Scientist: How does this starting design, a 63-residue minibinder, sit on the YubB ferredoxin-like domain-containing protein?

Target: MANWCSNVVWFEANETTLEKIRDMFLQMAEMEKETKCGQLPTFIKEDGDWFFDIRWEEEDVLYYESRWSPNTEVVQQIAEHFGVGFTMEYEETGCLVYGKATFTDGILMDTYLSGEDFQTYHYNEETDNYHFEGETYESDCEILEILLERKTALL

Starting binder: QKTRLEQRKVRLHWRIRRAEFLMDKIEENPDGEEYIEQLKEVLKDIEKMARRIMKELEEEEAQ

The predicted pose of the binder on its target:
């Protein structure tokens, strides 16, 4: 049984380069459909950290799944190949994975929640809600955003 | 730069797409109790996001 990490990526590229990246991912999506296998761009030599369920939406947003964890280093290799930057967000909260990576001017900044961060709030089964800093929430979505924003601000 | 509504659209779409992915996994793996639990959590997130957007629209109208 495999856990799936969900990822969203925005590449920081001019229109011409963005179209090349988009076309590459669309070709990968077609190949995934045909072979039913995870995909990698041809210029990536390692075998693993594949892209699954590849979708390019809203003209500039890449969505995909990866096994267990974000494949941030592969996305960085793609960005280096095309000479671009990116912003990437990823999550699999059932396995305590929640984070954001940026690649700007050749520098990768990958910020994510730790086990300690997840311990700052808790779920109440009796009321079906979450408790964080004296407030109640119906979902941990907003809590996670607050925690990540605070962690980013400390850097 | 994206507007606040455009940002919420992307995040909502992201969760809807993940829900679709998990539904496909459940169909392929009917004994996958973990996928069912994950789907329940994603659906709760979608519901909260939808309510948040509705509340913001109502506040804008009230202004």
């Amino acid at each position: 049984m495999a856990n799936w990490c969900s990822n969203v990526v925005w590449f920081e590229a001019n229109e011409t380069t963005l179209e090349k990246i988009r076309d590459m991912f669309l070709q990968m999506a077609e190949m995934e459909k045909e072979t039913k296998c995870g995909q990698l761009p041809t210029f990536i030599k390692e075998d693993g950290d594949w892209f699954f369920d590849i979708r390019w939406e809203e003209e500039d947003v890449l969505y995909y799944e990866s096994r267990w964890s974000p494949n941030t280093e592969v996305v960085q290799q793609i960005a280096e190949h095309f000479g671009v930057g990116f912003t990437m967000e990823y999550e699999e909260t059932g396995c305590l994975v929640y984070g954001k990576a940026t690649f700007t001017d050749g520098i990768l900044m990958d910020t994510y929640l730790s086990g300690e961060d997840f311990q700052t709030y808790h779920y109440n089964e009796e009321t079906d809600n979450y408790h964080f800093e004296g407030e109640t929430y119906e979902s941990d979505c907003e809590i996670l955003e607050i925690l990540l924003e605070r962690k980013t601000a400390l850097l | 730069q994206k507007t606040r509504l455009e940002q919420r659209k992307v995040r909502l779409h992201w969760r809807i797409r993940r829900a679709e992915f998990l539904m496909d996994k459940i169909e392929e793996n009917p004994d996958g109790e973990e996928y069912i639990e994950q789907l329940k959590e994603v659906l709760k997130d979608i519901e909260k996001m939808a309510r948040r957007i509705m509340k913001e629209l109502e506040e804008e109208e009230a202004q």

Colleague: The binder's first helix lies across the target's strands, meeting a largely acidic surface around Val8 and Tyr63. Its second helix reaches the target's N-terminal loop, including Trp4, and the region around Ser139. All structures and binding effects here are computed, and confirming them would take experiments.

Scientist: What about W14R with R18H, in the first helix? Binder Trp14 hydrogen-bonds to target Ser6 and covers a patch including Val8, Tyr63 and Glu91. Binder Arg18 pairs with target Glu65 and Glu92.

Colleague: The pair is computed to be favorable, making this mutant the running best. Arg14 forms a salt bridge with target Glu91, while His18 rests against target Trp4 and hydrogen-bonds to Glu65. Both plausibly suit the acidic surface, but neither can be credited alone.

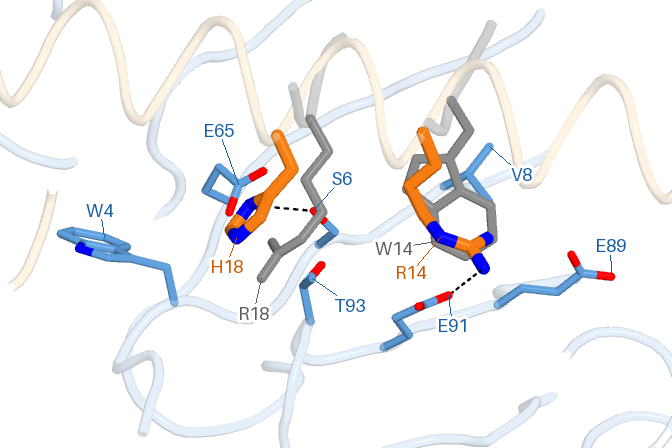
W14R and R18H near target Trp4, Ser6, Glu65 and Glu91, with old side chains gray, new ones orange and target residues blue. The close-ups each come from a single predicted structure, whose polar contacts are dashed; only those that persist from model to model count as bonds in the text.

Scientist: And F21Y? Further along that helix, Phe21 lies against target Trp4, Asp53 and Glu65.

Colleague: It is predicted to diminish binding sharply, so Phe21 stays. No reliable pose emerges for this mutant, so contacts cannot explain the loss.

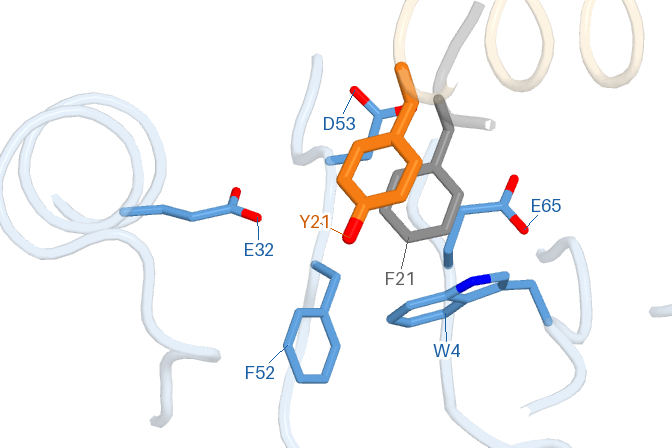
F21Y near target Trp4, Asp53 and Glu65.

Scientist: What about R14Q with Q38H? Binder Arg14 pairs with target Glu91, and second-helix Gln38 grazes the target's N-terminal loop.

Colleague: Predicted binding is about the same, and neither is kept. Gln14 trades the salt bridge for hydrogen bonds to target Ser6, which may compensate. His38 only brushes target Asn3.

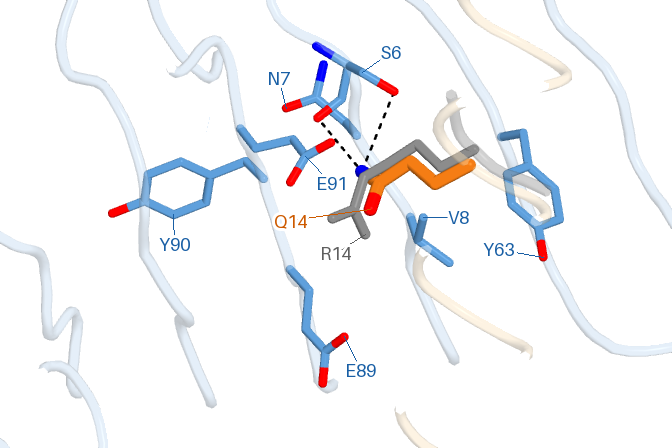
R14Q near target Ser6, Tyr63 and Glu91.

Scientist: In the first helix, His13 touches target Tyr63 and hydrogen-bonds to Glu57. What does H13K do?

Colleague: It is predicted to boost binding and joins the running best. Lys13 still touches Tyr63 and forms a salt bridge with target Glu58. A longer, positive side chain may suit this acidic edge, though charge need not be the explanation.

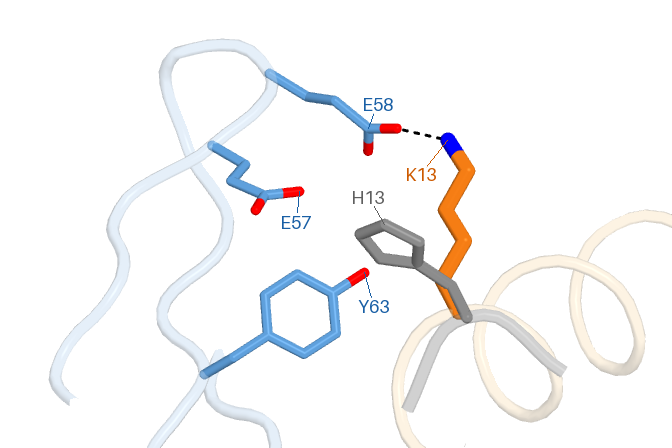
H13K near target Glu57, Glu58 and Tyr63.

Scientist: One turn along, what about R17H? Binder Arg17 pairs with target Glu57 and lies against Tyr63 and Arg55.

Colleague: This replacement is computed to be favorable and is carried forward. His17 hydrogen-bonds to target Arg55 and Glu57 while staying against Tyr63. The likely benefit is that a mostly neutral ring removes the repulsion between two arginines. Binder Lys13 also gains a salt bridge to Glu57.

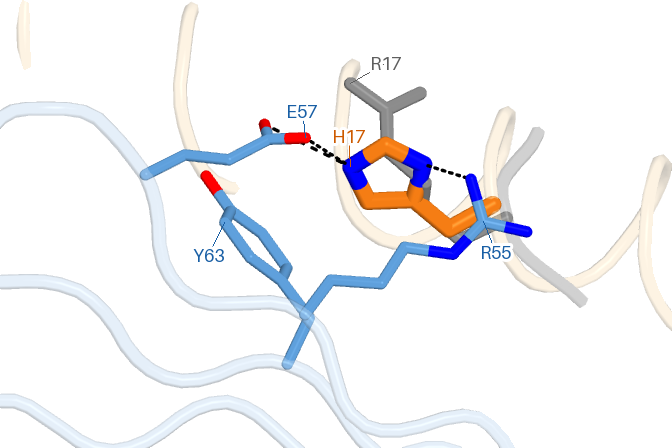
R17H near target Arg55, Glu57 and Tyr63.

Scientist: So binder Lys13 now pairs with target Glu57 and Glu58. How does K13N fare?

Colleague: It is computed to be neutral, so Lys13 stays. Asn13 loses both salt bridges but still touches target Tyr63, suggesting that the charge is dispensable in this setting.

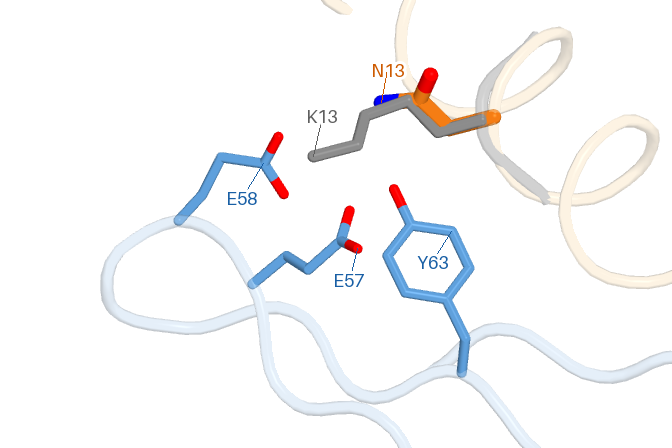
K13N near target Glu57, Glu58 and Tyr63.

Scientist: What does F21Y do in the present running best, where Phe21 still meets target Trp4, Asp53 and Glu65?

Colleague: Predicted binding hardly moves, and Phe21 is retained. Tyr21 touches the same residues. The binder has acquired Lys13 and His17 since the earlier mutant, so context may matter, but the contacts don't explain the difference.

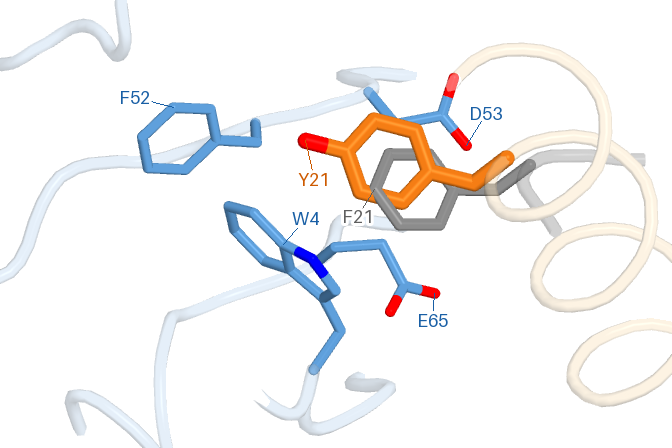
F21Y beside target Trp4, Phe52, Asp53 and Glu65.

Scientist: And V10H with F21K? First-helix Val10 sits against target Trp10 and Tyr63, and Phe21 has those same partners.

Colleague: That mutant is computed to be strongly unfavorable and is dropped. His10 hydrogen-bonds to target Tyr63, while Lys21 pairs with target Asp53 and Glu65 but leaves Trp4. The pose shifts, rearranging salt bridges elsewhere. The new polar contacts probably cannot repay the lost hydrophobic packing, though either replacement could be responsible.

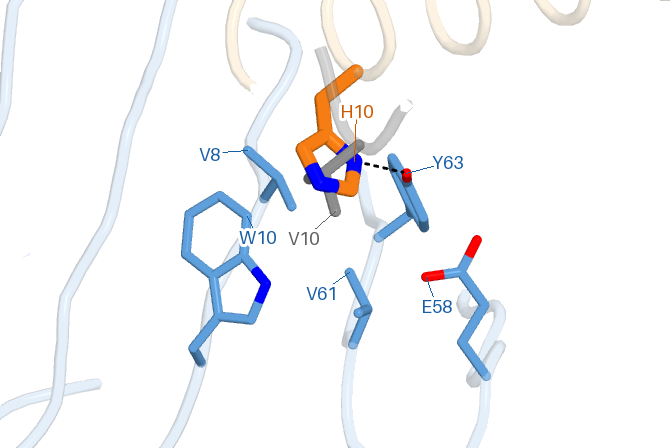
V10H near target Trp10, Val61 and Tyr63.

Scientist: In the second helix, Glu34 touches target Met1. What about E34L?

Colleague: No real change in binding is predicted, so Glu34 remains. Leu34 also touches Met1, and a chain end may be too mobile to reward a hydrophobic partner.

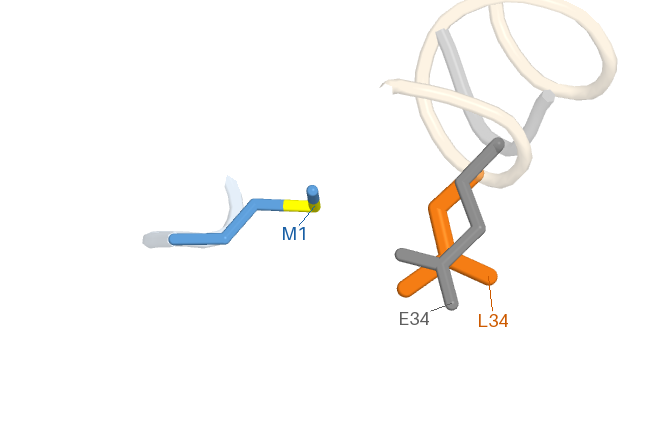
E34L beside target Met1.

Scientist: And K2R? In the binder's opening loop, Lys2 rests on target Trp10 and pairs with Asp60.

Colleague: It is computed to be neutral and isn't adopted. Arg2 makes the same contacts, as one might expect of another long, positive side chain.

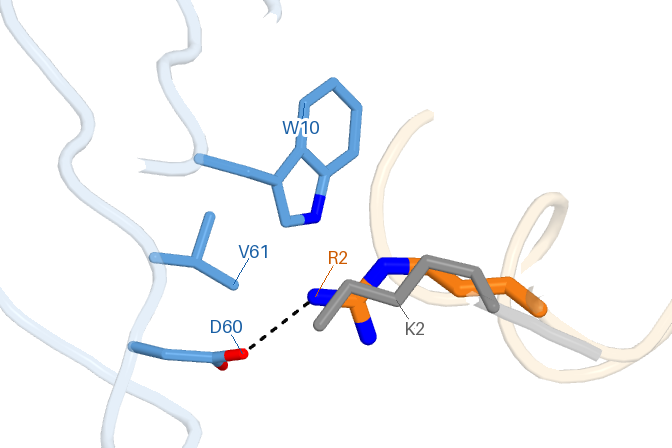
K2R near target Trp10, Asp60 and Val61.

Scientist: What about D24R with K48V? First-helix Asp24 has no lasting target contact, and second-helix Lys48 touches target Ser139.

Colleague: Together they are predicted to boost binding, and both enter the running best. Arg24 forms a salt bridge with target Asp53, despite lying near target Arg55. Val48 nestles against target Ser139 and Cys141, and binder Lys44 settles against Glu138 and Ser139. The gain could come from the charge pair, the added packing or both.

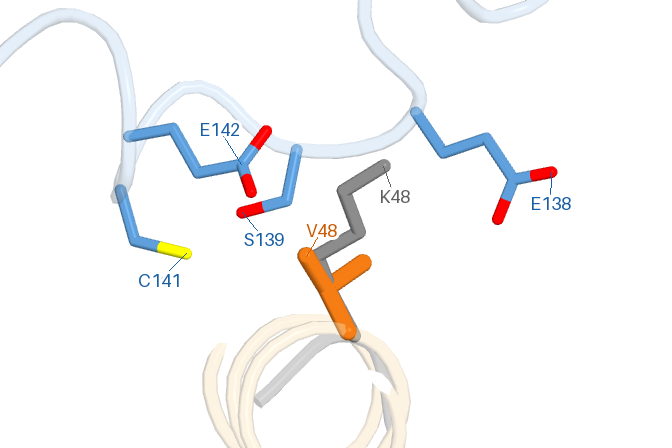
K48V near target Glu138, Ser139 and Cys141.

Scientist: How about R15Y with R52L? These arginines, one on each helix, pair with target Glu91 and Glu142 respectively.

Colleague: Computed binding stays level, so both arginines remain. Tyr15 hydrogen-bonds to target Glu91 and touches Cys141, while Leu52 leans on Glu142. These contacts may offset the lost salt bridges.

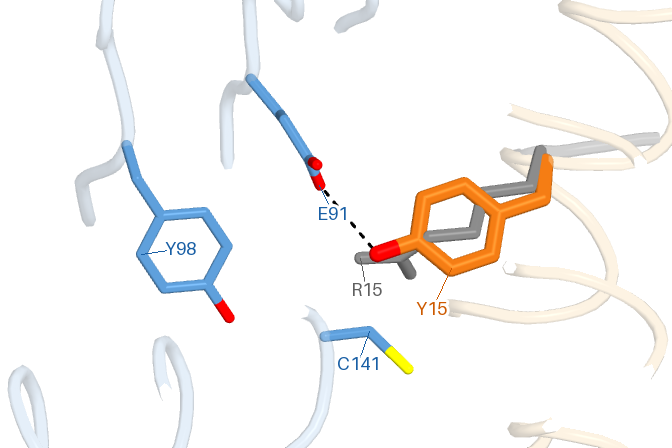
R15Y near target Glu91, Tyr98 and Cys141.

Scientist: And H17Y with E59A? Binder His17 hydrogen-bonds to target Arg55 and Glu57, while second-helix Glu59 has no regular partner.

Colleague: The pair is computed to be neutral and is set aside. Tyr17 lies against target Arg55 and Tyr63 and keeps the bond to Glu57, which fits the idea that an uncharged ring suits this spot. Ala59 finds no partner either.

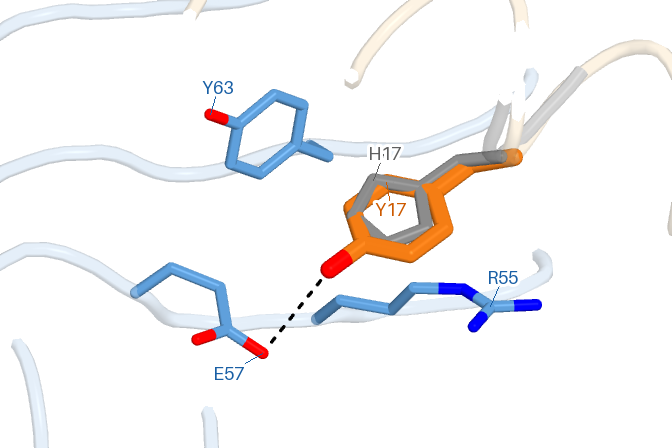
H17Y near target Arg55, Glu57 and Tyr63.

Scientist: First-helix Lys25 lies on target Trp4, and second-helix Arg51 pairs with target Glu138. What do K25R and R51E do?

Colleague: They leave predicted binding much as it is, and neither is kept. Arg25 still lies on Trp4, while Glu51 loses touch with the target, so that salt bridge seems to add little.

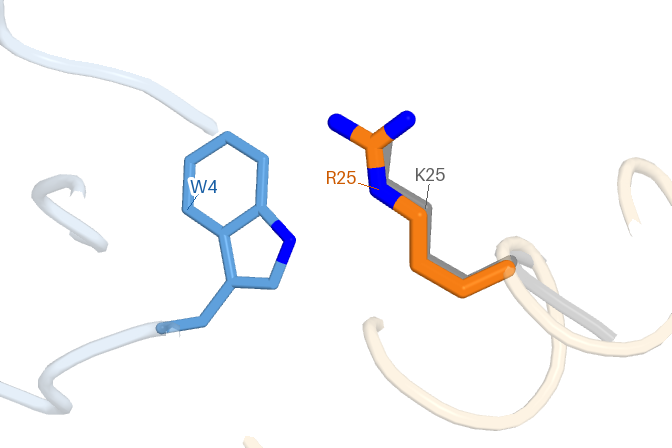
K25R beside target Trp4.

Scientist: What about E20W with E34F? First-helix Glu20 pairs with target Arg55, and binder Glu34 touches target Met1.

Colleague: The computed effect is neutral, so both glutamates stay. Trp20 only skims Arg55, and Phe34 rests on Met1. Binder Tyr35 gains a hydrogen bond to the backbone of target Ala2, but the larger rings apparently find little extra to grip.

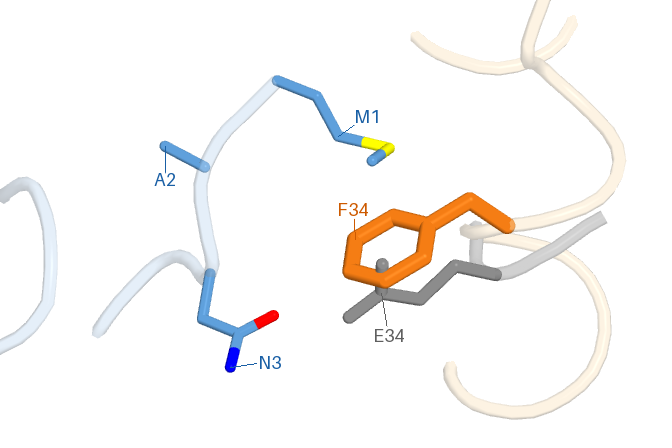
E34F near target Met1, Ala2 and Asn3.

Scientist: And K2A with E20D? Binder Lys2 meets target Trp10 and Asp60, and Glu20 has its bridge to target Arg55.

Colleague: Binding is predicted to hold steady, and the running best stands. Asp20 keeps the bridge, while Ala2 makes no lasting contact, suggesting that the binder's loop contributes little.

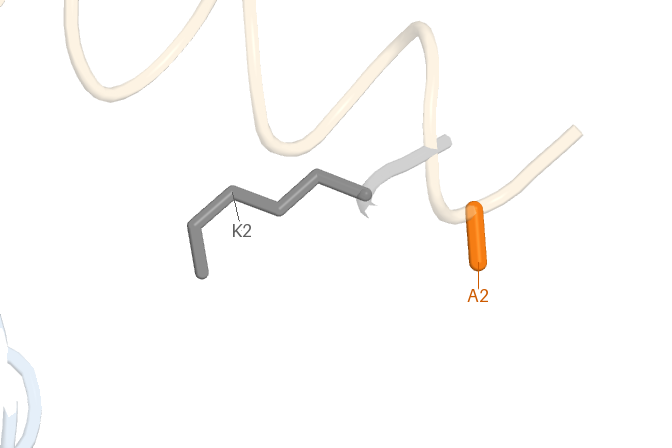
K2A, with the old binder laid onto the new pose and no target residue near enough to draw.

Scientist: In the first helix, Arg11 pairs with target Glu89. How does R11K fare?

Colleague: It is computed to be neutral, and Arg11 stays. Lys11 forms the same salt bridge, so either positive group seems to serve.

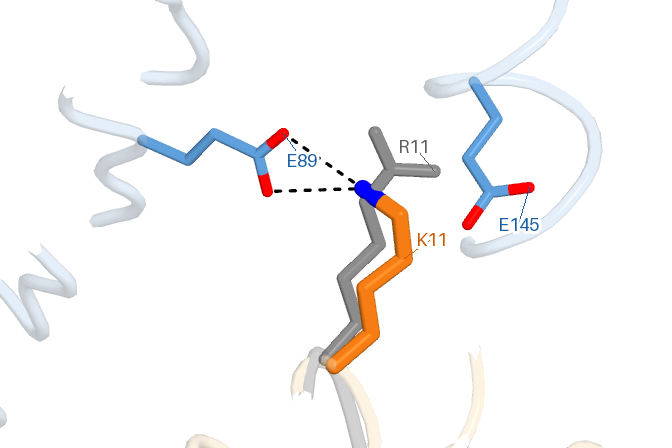
R11K near target Glu89 and Glu145.

Scientist: What about I53V? Second-helix Ile53 has no persistent contact with the target.

Colleague: Predicted binding is essentially unchanged, so it isn't carried forward. Val53 also stays off the interface, and a new contact between binder Met49 and target Cys141 brings no evident benefit.

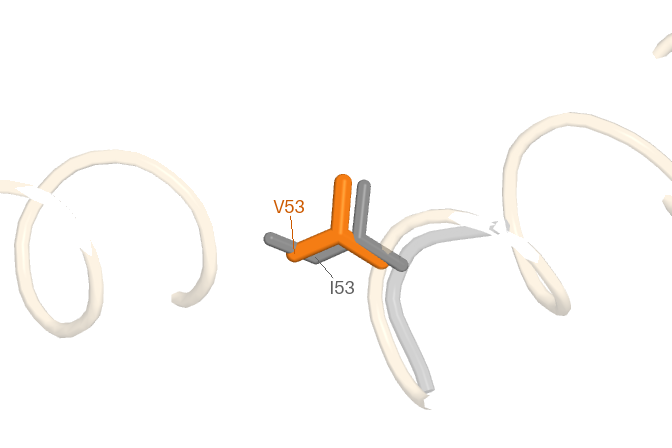
I53V, with no target residue near enough to draw.

Scientist: And K2E with Q38E? Binder Lys2 meets target Trp10 and Asp60, while binder Gln38 grazes target Asn3.

Colleague: This mutant is computed to be about even and isn't adopted. Glu2 loses those contacts, and binder His18 leaves target Trp4, but binder Glu38 and Val42 now touch target Thr93. The gains and losses may cancel.

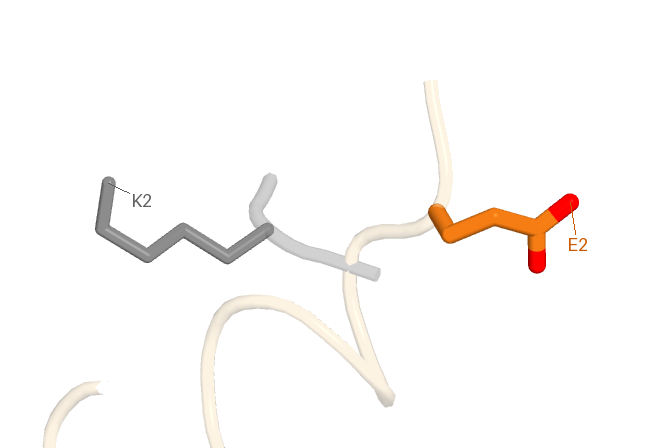
K2E, with the old binder laid onto the new pose and no target residue near enough to draw.

Scientist: Which design is best overall?

Colleague: The one carrying H13K, W14R, R17H, R18H, D24R and K48V. Together they are computed to be strongly favorable relative to the start, with a confidently predicted interface.

Final binder: QKTRLEQRKVRLKRRIHHAEFLMRKIEENPDGEEYIEQLKEVLKDIEVMARRIMKELEEEEAQ

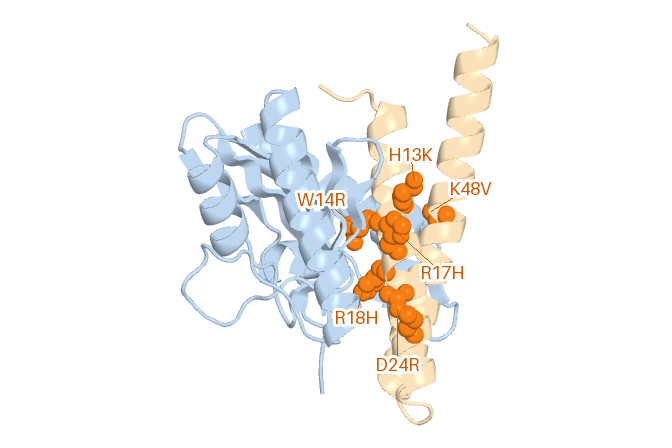
The final complex, with the target pale blue, the binder pale orange and side chains that differ from the start as orange spheres.

Scientist: So what does this target want from a binder?

Colleague: The predictions favor a first helix offering positive or hydrogen-bonding side chains at binder positions 11, 13, 14 and 15 to the target's acidic face, although several individual salt bridges appear replaceable. At position 17 they favor a neutral, hydrogen-bonding ring over an arginine crowding target Arg55. Binder His18 against target Glu65, Arg24 against target Asp53 and a compact, hydrophobic Val48 against target Cys141 also belong to the favored design, though each is supported only as half of a pair.

The predictions also favor keeping hydrophobic side chains at binder positions 10 and 21, against target Trp10 and Trp4 respectively. Avoid making both polar at once, and prefer phenylalanine at 21, where tyrosine is neutral in one setting and strongly unfavorable in another. Replacements in the binder's opening loop, or extra hydrophobic bulk beside target Met1, bring no predicted gain.